The target was a CoA-binding domain-containing protein from Gammaproteobacteria, or possibly one domain of it, with this sequence: MQRVLIIGASPKPDRYAYKALKMLQEYGHEVSLLAPNWETINGLPVYRNIADVPEPIDTVTLYVNPSRLGAYIDDLLSLKPRRVIFNPGTESDEAATQLVSQDIEALEACTLVLLRTEQFD

Its site combined helical surface with neighboring loops and a little strand, and was occupied by a 75-residue minibinder that began as: SLERKYEEFMEQVVAAKSVEEVERIAEEVVENLTYEGAIELLRRLNRRPGGRWHPAKLAILFVAIEELYKEKARQ

Predicted structure:
């Protein structure tokens, strides 16, 4: 069991972020949600700021545009997760470099594939 | 052999240049492998470094495979 933060959470079933929420819970992980919209998703609170997210967080999985990631990077570094996963379309070389410089793993992968293939841990 | 099938599918995924090609590969996977075999294919692909586009292709492949096996199970 890991404690996982989804940045870019969505209640829309056709979005990868929503599929990730469902699969993370299916595999027994504890999930926290961050997004600029919605009060709850599937009965879970949606946080606006990383500072409000219950710590510790083992893995952060990103479902936000790289253009928006700059607003989160300082808080991500302060959160000190073990790992940040850049899902397809969210990649940022600048952010990955900053994370690695602080001994946080930066992984470019699809979270759904990692979960289903038992390669998430 | 099964190992040759995995090699051939992996080569096709690496060579694919469009969503449509990946979705067609998914159709062939479902016709030739069990669900467990398809997950093993994904596991092997995920262990292979393949540049920035590789995770995107795997995501497309995964979603397509999951939908196709659901359809097959209903029939």
């Amino acid at each position: 069991m890991q404690r996982v933060l989804i940045i870019g959470a969505s209640p829309k079933p056709d979005r990868y972020a929503y599929k990730a929420l469902k699969m993370l819970q299916e595999y027994g992980h504890e999930v926290s949600l961050l997004a600029p919209n919605w009060e709850t998703i599937n009965g879970l609170p949606v946080y606006r700021n990383i500072a409000d997210v219950p710590e510790p967080i083992d893995t952060v999985t990103l479902y936000v545009n790289p253009s928006r990631l700059g607003a989160y990077i300082d808080d991500l570094l302060s959160l000190k997760p073990r790992r940040v996963i850049f899902n397809p379309g969210t990649e940022s070389d600048e952010a990955a470099t900053q994370l690695v410089s602080q001994d946080i793993e930066a992984l470019e992968a699809c979270t759904l594939v990692l979960l289903r293939t038992e390669q998430f841990d | 052999s099964l190992e040759r099938k995995y090699e051939e599918f992996m080569e096709q995924v690496v060579a694919a240049k469009s969503v449509e090609e990946v979705e067609r590969i998914a159709e062939e996977v479902v016709e030739n492998l069990t669900y467990e075999g398809a997950i093993e294919l994904l596991r092997r692909l995920n262990r292979r470094p393949g540049g920035r586009w590789h995770p995107a292709k795997l995501a497309i492949l995964f979603v397509a495979i999951e939908e196709l096996y659901k359809e097959k199970a209903r029939q």

All structures and binding outcomes described here were computed, and none was measured.

The binder's fourth helix lay across the target's Tyr16, Pro88, Ala109, Cys110, Leu112 and Val113. Salt bridges flanked this largely nonpolar patch, joining binder Arg52 to target Asp93 and Glu108, and binder Glu66 to target Arg116. The third helix met the target's Val113, Arg116, Thr117 and Gln119. Each mutant was compared with the parent, meaning the best design up to that point.

The first mutant had glutamate in place of Arg47 and isoleucine in place of Phe62, and these swaps reinforced the predicted interaction. Glu47 hydrogen-bonded to target Gln119, which the arginine had only grazed. Ile62 gave up target Met23 but kept Leu112, Val113 and Arg116. Nearby, the backbone of binder Ala59 gained a hydrogen bond to target Tyr16 and binder Val63 reached target Lys19, suggesting that the fourth helix sat better. Although the third helix lost some contact with target Thr117 and Gln119, this mutant became the parent.

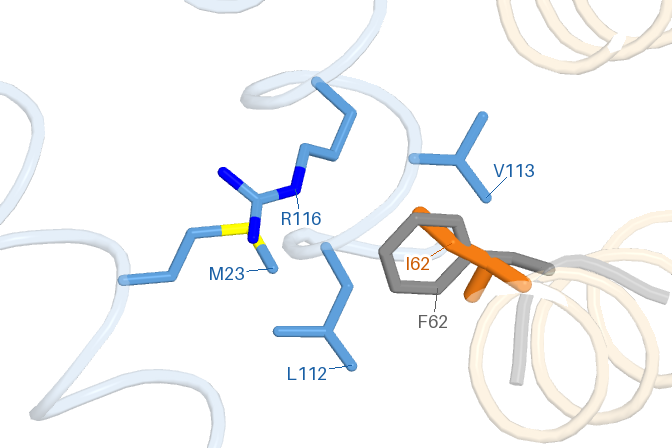
Isoleucine (orange) in place of Phe62 (gray), with target Met23, Leu112, Val113 and Arg116 in blue. These views use one predicted model apiece and draw its polar contacts as dashes; only those that persist from model to model count as bonds in the text.

Modelling valine in place of Pro55 and tyrosine in place of Ile62 suggested far poorer binding. Pro55 had rested on target Ala109, and Ile62 on target Leu112, Val113 and Arg116. The mutant could not be placed reliably, so neither swap could be singled out, and both were dropped.

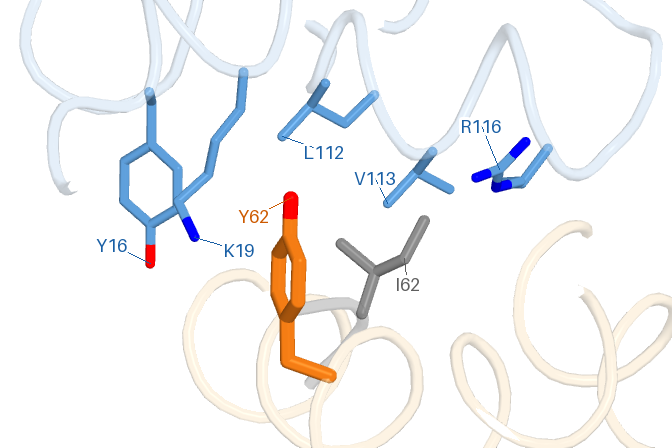
Tyrosine in place of Ile62, with target Tyr16, Lys19, Leu112, Val113 and Arg116.

With leucine in place of Tyr6, the binder was expected to bind more strongly. Neither residue, on the first helix, touched the target consistently, so contacts did not explain the gain, though an effect on the binder's own fold was possible. Leu6 joined Glu47 and Ile62 in the parent.

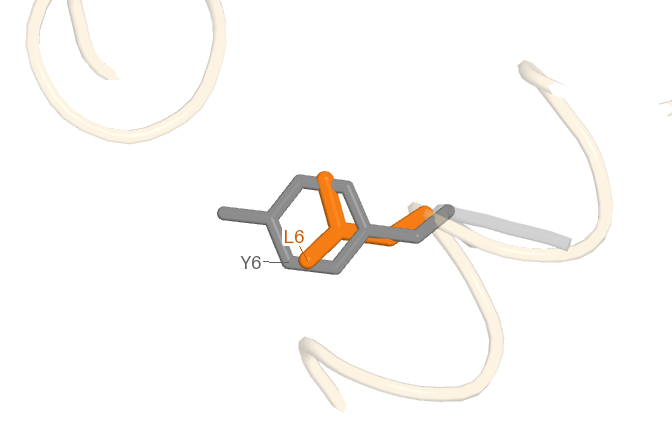
Leucine in place of Tyr6, with no target residue near enough to draw.

Leucine in place of Glu47, together with glutamate in place of Val63, severely compromised predicted affinity. Leucine could not keep the hydrogen bond to target Gln119. Val63 had packed against target Tyr16 and Lys19, whereas Glu63 stayed against the tyrosine, hydrogen-bonded to it and formed a salt bridge with the lysine. These bonds may not have repaid the cost of stripping water from a carboxylate. The parent was retained.

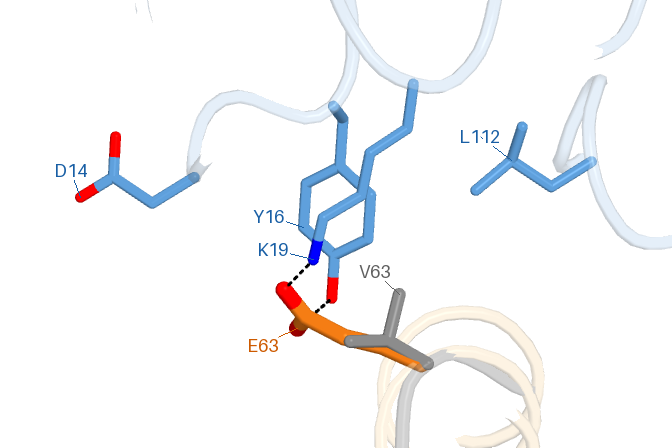
Glutamate in place of Val63, with target Asp14, Tyr16, Lys19 and Leu112.

Introducing tyrosine in place of Ala56 and glutamine in place of Glu66 was predicted to make binding much weaker. Tyr56 met target Pro88, as the alanine had. Gln66 reduced the salt bridge with target Arg116 to a hydrogen bond, and binder Tyr35 lost its own bond to that arginine. Lost charge pairing or added bulk could have been responsible, and neither swap was kept.

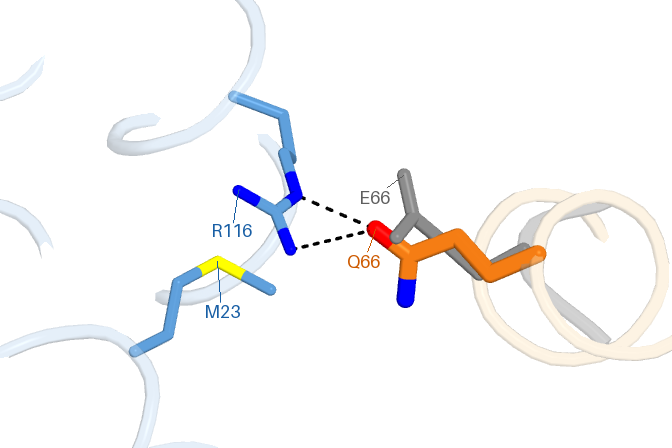
Glutamine in place of Glu66, with target Met23 and Arg116.

Owing to valine in place of Ala59, the modelled interaction was undermined. Valine retained target Tyr16 and Cys110 and reached Pro88, but the backbone hydrogen bond to Tyr16 disappeared and binder Ala56 lost its contact with Pro88. The branched side chain probably propped the helix away from a surface that alanine fitted closely, and alanine stayed.

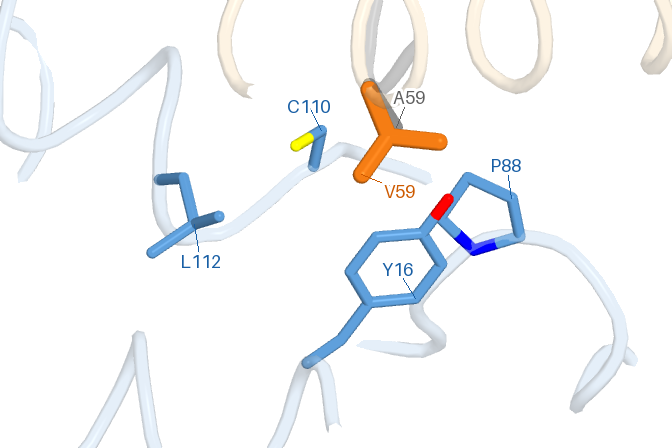
Valine in place of Ala59, with target Tyr16, Pro88, Cys110 and Leu112.

The calculation for histidine in place of Ile62 pointed to far poorer binding. Histidine touched the same target residues, Leu112, Val113 and Arg116, but a polar ring presumably suited their hydrocarbon surfaces less well. Binder Ala59 lost its bond to target Tyr16, and binder Val63 parted from target Lys19. The parent kept isoleucine.

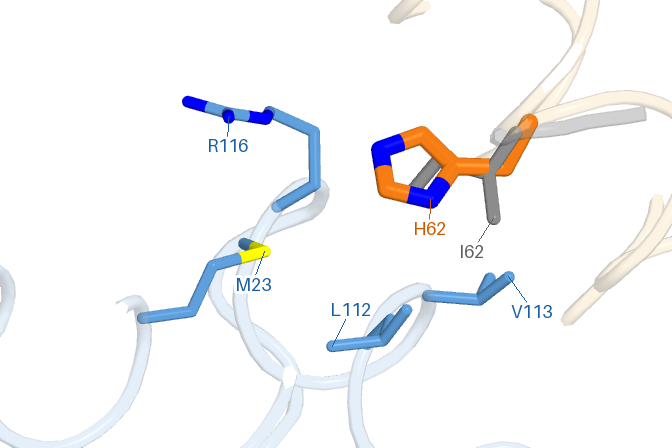
Histidine in place of Ile62, with target Met23, Leu112, Val113 and Arg116.

Given isoleucine in place of both Leu42 and Arg43, the binder was expected to hold the target much less strongly. Both isoleucines lay against target Thr117, which Arg43 had already covered and Leu42 had only brushed. However, binder Ile39 lost target Arg116 and Thr117, and binder Glu47 lost its bond to target Gln119. Adjacent beta-branched residues may have disturbed the third helix, and the pair was discarded.

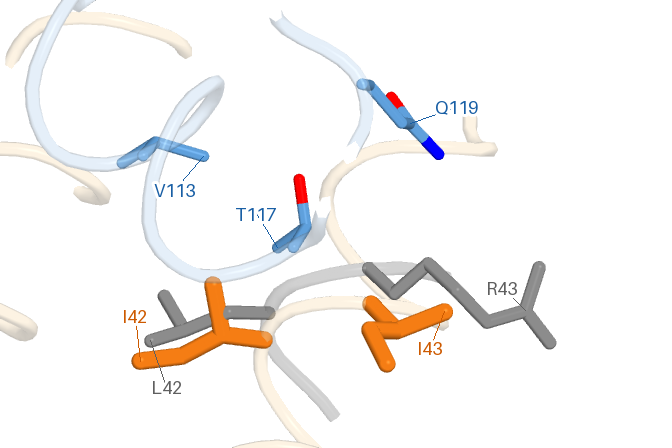
Isoleucines in place of Leu42 and Arg43, with target Val113, Thr117 and Gln119.

The mutant with glycine in place of Asn46 and histidine in place of Leu58 suffered a large loss of computed affinity. Both original residues had packed against target Val113, and Asn46 had also hydrogen-bonded to target Gln119. Glycine made no lasting contact, and histidine scarcely reached the valine. Uncovering that nonpolar side chain was a plausible cost, as was glycine's tendency to loosen helices. The parent stood.

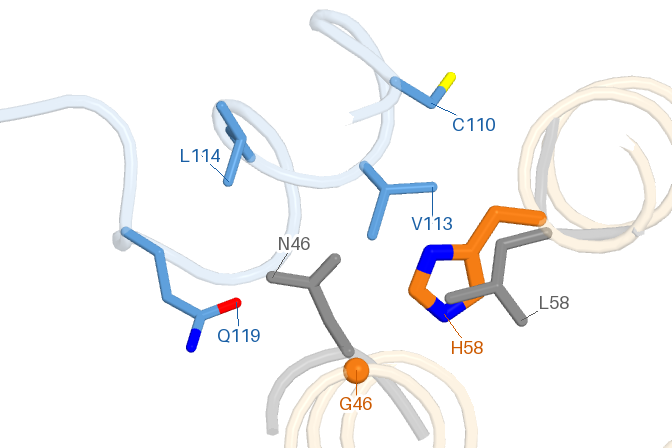
Glycine in place of Asn46 and histidine in place of Leu58, with target Cys110, Val113, Leu114 and Gln119.

Putting glutamate in place of Leu42 was predicted to weaken binding greatly. The leucine had only skimmed target Val113 and Thr117, yet the mutant yielded no dependable arrangement of the complex and was set aside. Leu42 may have supported the binder's own packing in a way that a charged residue could not.

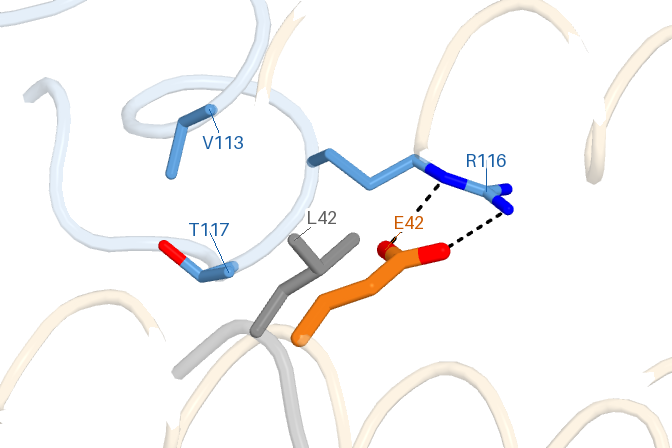
Glutamate in place of Leu42, with target Val113, Arg116 and Thr117.

As a result of arginine in place of Tyr35 and histidine in place of Asn46, the computed interaction was weakened. Where tyrosine had hydrogen-bonded to target Arg116, Arg35 brought a second positive charge close, probably repelling it. His46 lay against target Leu114 and Gln119 but lacked the asparagine's hydrogen bond and its contact with target Val113. Either change could have contributed, and neither was adopted.

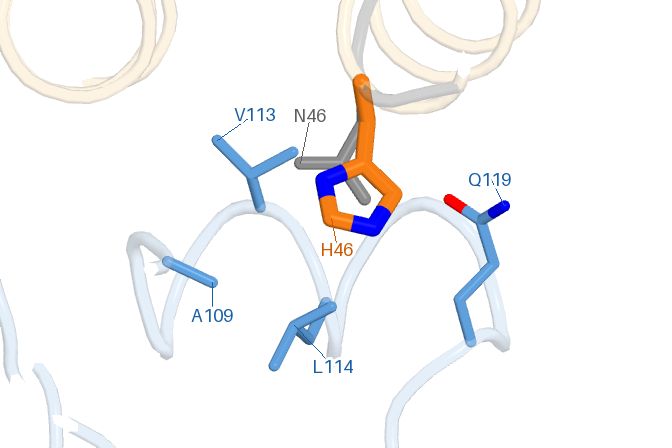
Histidine in place of Asn46, with target Ala109, Val113, Leu114 and Gln119.

Modelling glutamine in place of both Arg43 and Glu47 indicated poorer binding. Gln43 still rested on target Thr117, while Gln47 lost the hydrogen bond to target Gln119. The pair also removed opposite charges about one helical turn apart, so the visible loss was not necessarily the cause. The parent was unchanged.

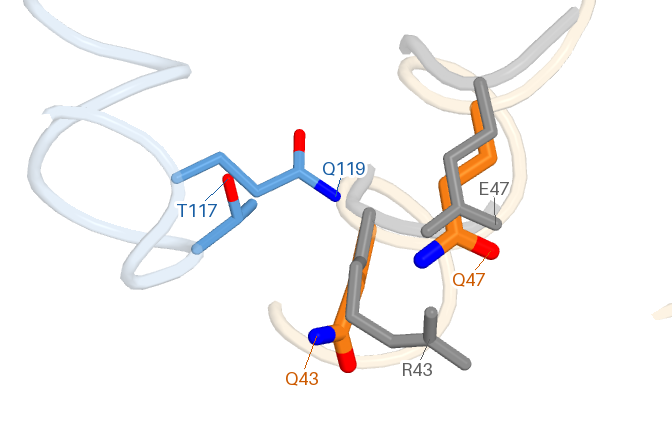
Glutamines in place of Arg43 and Glu47, with target Thr117 and Gln119.

Edited to carry glutamate in place of Leu42 and leucine in place of Pro55, the binder was expected to bind far less strongly. Glu42 formed a salt bridge with target Arg116, and Leu55 reached target Glu108 as well as Ala109. Meanwhile, binder Ile39 left target Thr117, binder Ala56 left target Pro88, and binder Ala59 lost its bond to target Tyr16. The new contacts seemed to come at the expense of the close fit, and the mutant was not kept.

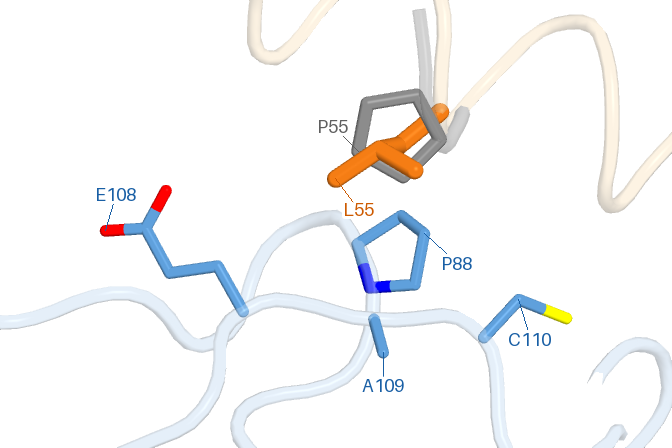
Leucine in place of Pro55, with target Pro88, Glu108, Ala109 and Cys110.

Glutamine in place of Glu47, on its own, left predicted affinity about the same. The hydrogen bond to target Gln119 again dwindled to a glancing contact, so it was apparently worth little. This implicated the loss of binder Arg43 in the earlier double glutamine mutant. The parent retained Glu47.

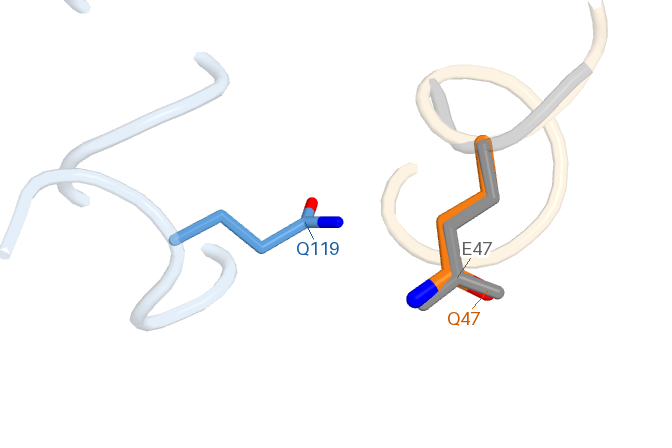
Glutamine in place of Glu47, with target Gln119.

Adding serine in place of Asn46 and histidine in place of Arg52 was predicted to make binding weaker. Serine preserved a hydrogen bond to target Gln119 but no longer reached Val113. Histidine, shorter than arginine and mostly neutral, gave up the salt bridges to target Asp93 and Glu108 and the packing against Glu91. The two costs could not be separated, and both swaps were dropped.

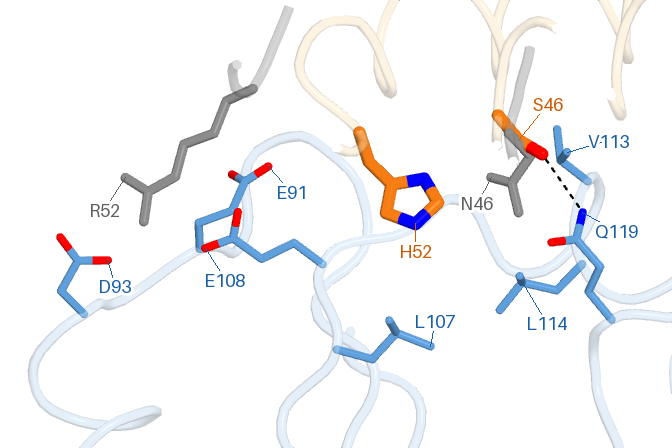
Serine in place of Asn46 and histidine in place of Arg52, with target residues including Glu91, Asp93, Glu108, Val113 and Gln119.

With phenylalanine back in place of Ile62, the modelled interaction was undermined. The ring regained target Met23, but binder Ala59 lost its bond to target Tyr16 and binder Val63 lost target Lys19, as had happened with histidine. This reversal isolated a benefit of isoleucine, which stayed, and suggested that a ring here kept the helix from settling.

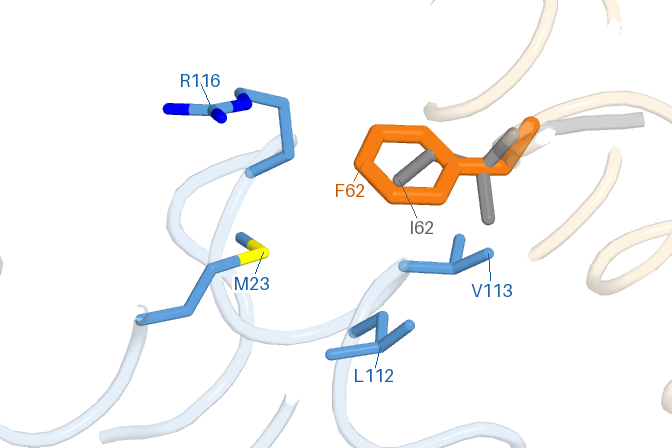
Phenylalanine in place of Ile62, with target Met23, Leu112, Val113 and Arg116.

Evaluating glutamate in place of Val63 alone gave a prediction of poorer binding. The hydrogen bond to target Tyr16 and salt bridge to target Lys19 reappeared, yet valine's simple nonpolar packing apparently served better, and valine remained. The loss was smaller than when leucine had also replaced Glu47, implying that the leucine had added a cost.

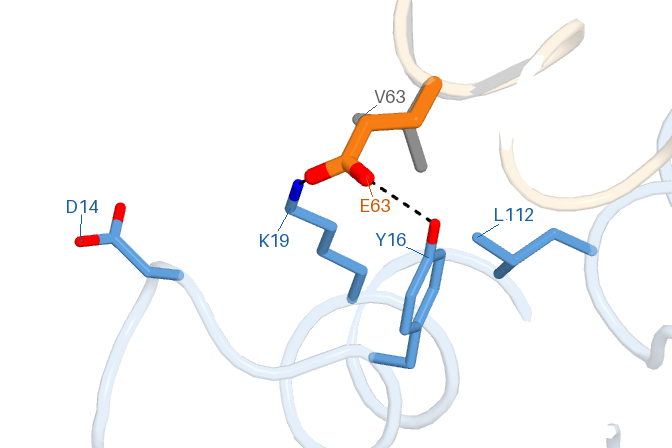
Glutamate in place of Val63, beside target Asp14, Tyr16, Lys19 and Leu112.

The best design carried leucine in place of Tyr6, glutamate in place of Arg47 and isoleucine in place of Phe62. Its interface was modelled with confidence, and it was predicted to bind far better than the starting design. Its sequence was: SLERKLEEFMEQVVAAKSVEEVERIAEEVVENLTYEGAIELLRRLNERPGGRWHPAKLAILIVAIEELYKEKARQ

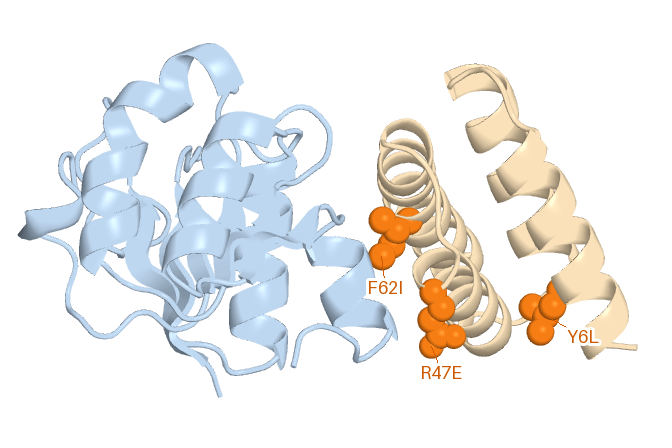
The whole final complex, with the target pale blue, the binder pale orange and the side chains that differ from the start as orange spheres.

The predictions favored a binder with compact nonpolar side chains along its fourth helix. Single swaps supported alanine at 59 against target Tyr16 and Cys110, isoleucine at 62 against target Leu112, Val113 and Arg116, and valine at 63 against target Tyr16 and Lys19. They also supported leucine at 42 and, away from the interface, at 6.

Paired swaps argued less directly for keeping Pro55, Ala56 and Leu58, along with the binder's polar rim: Arg52 facing target Asp93 and Glu108, Tyr35 and Glu66 facing target Arg116, Arg43 on target Thr117, and Asn46 spanning target Val113 and Gln119. Position 47 accepted glutamate or glutamine. The predictions disfavored rings at 62, added bulk at 59, carboxylates at 42 or 63 and, probably, positive charge beside target Arg116. Where a new salt bridge replaced a nonpolar side chain, predicted binding fell.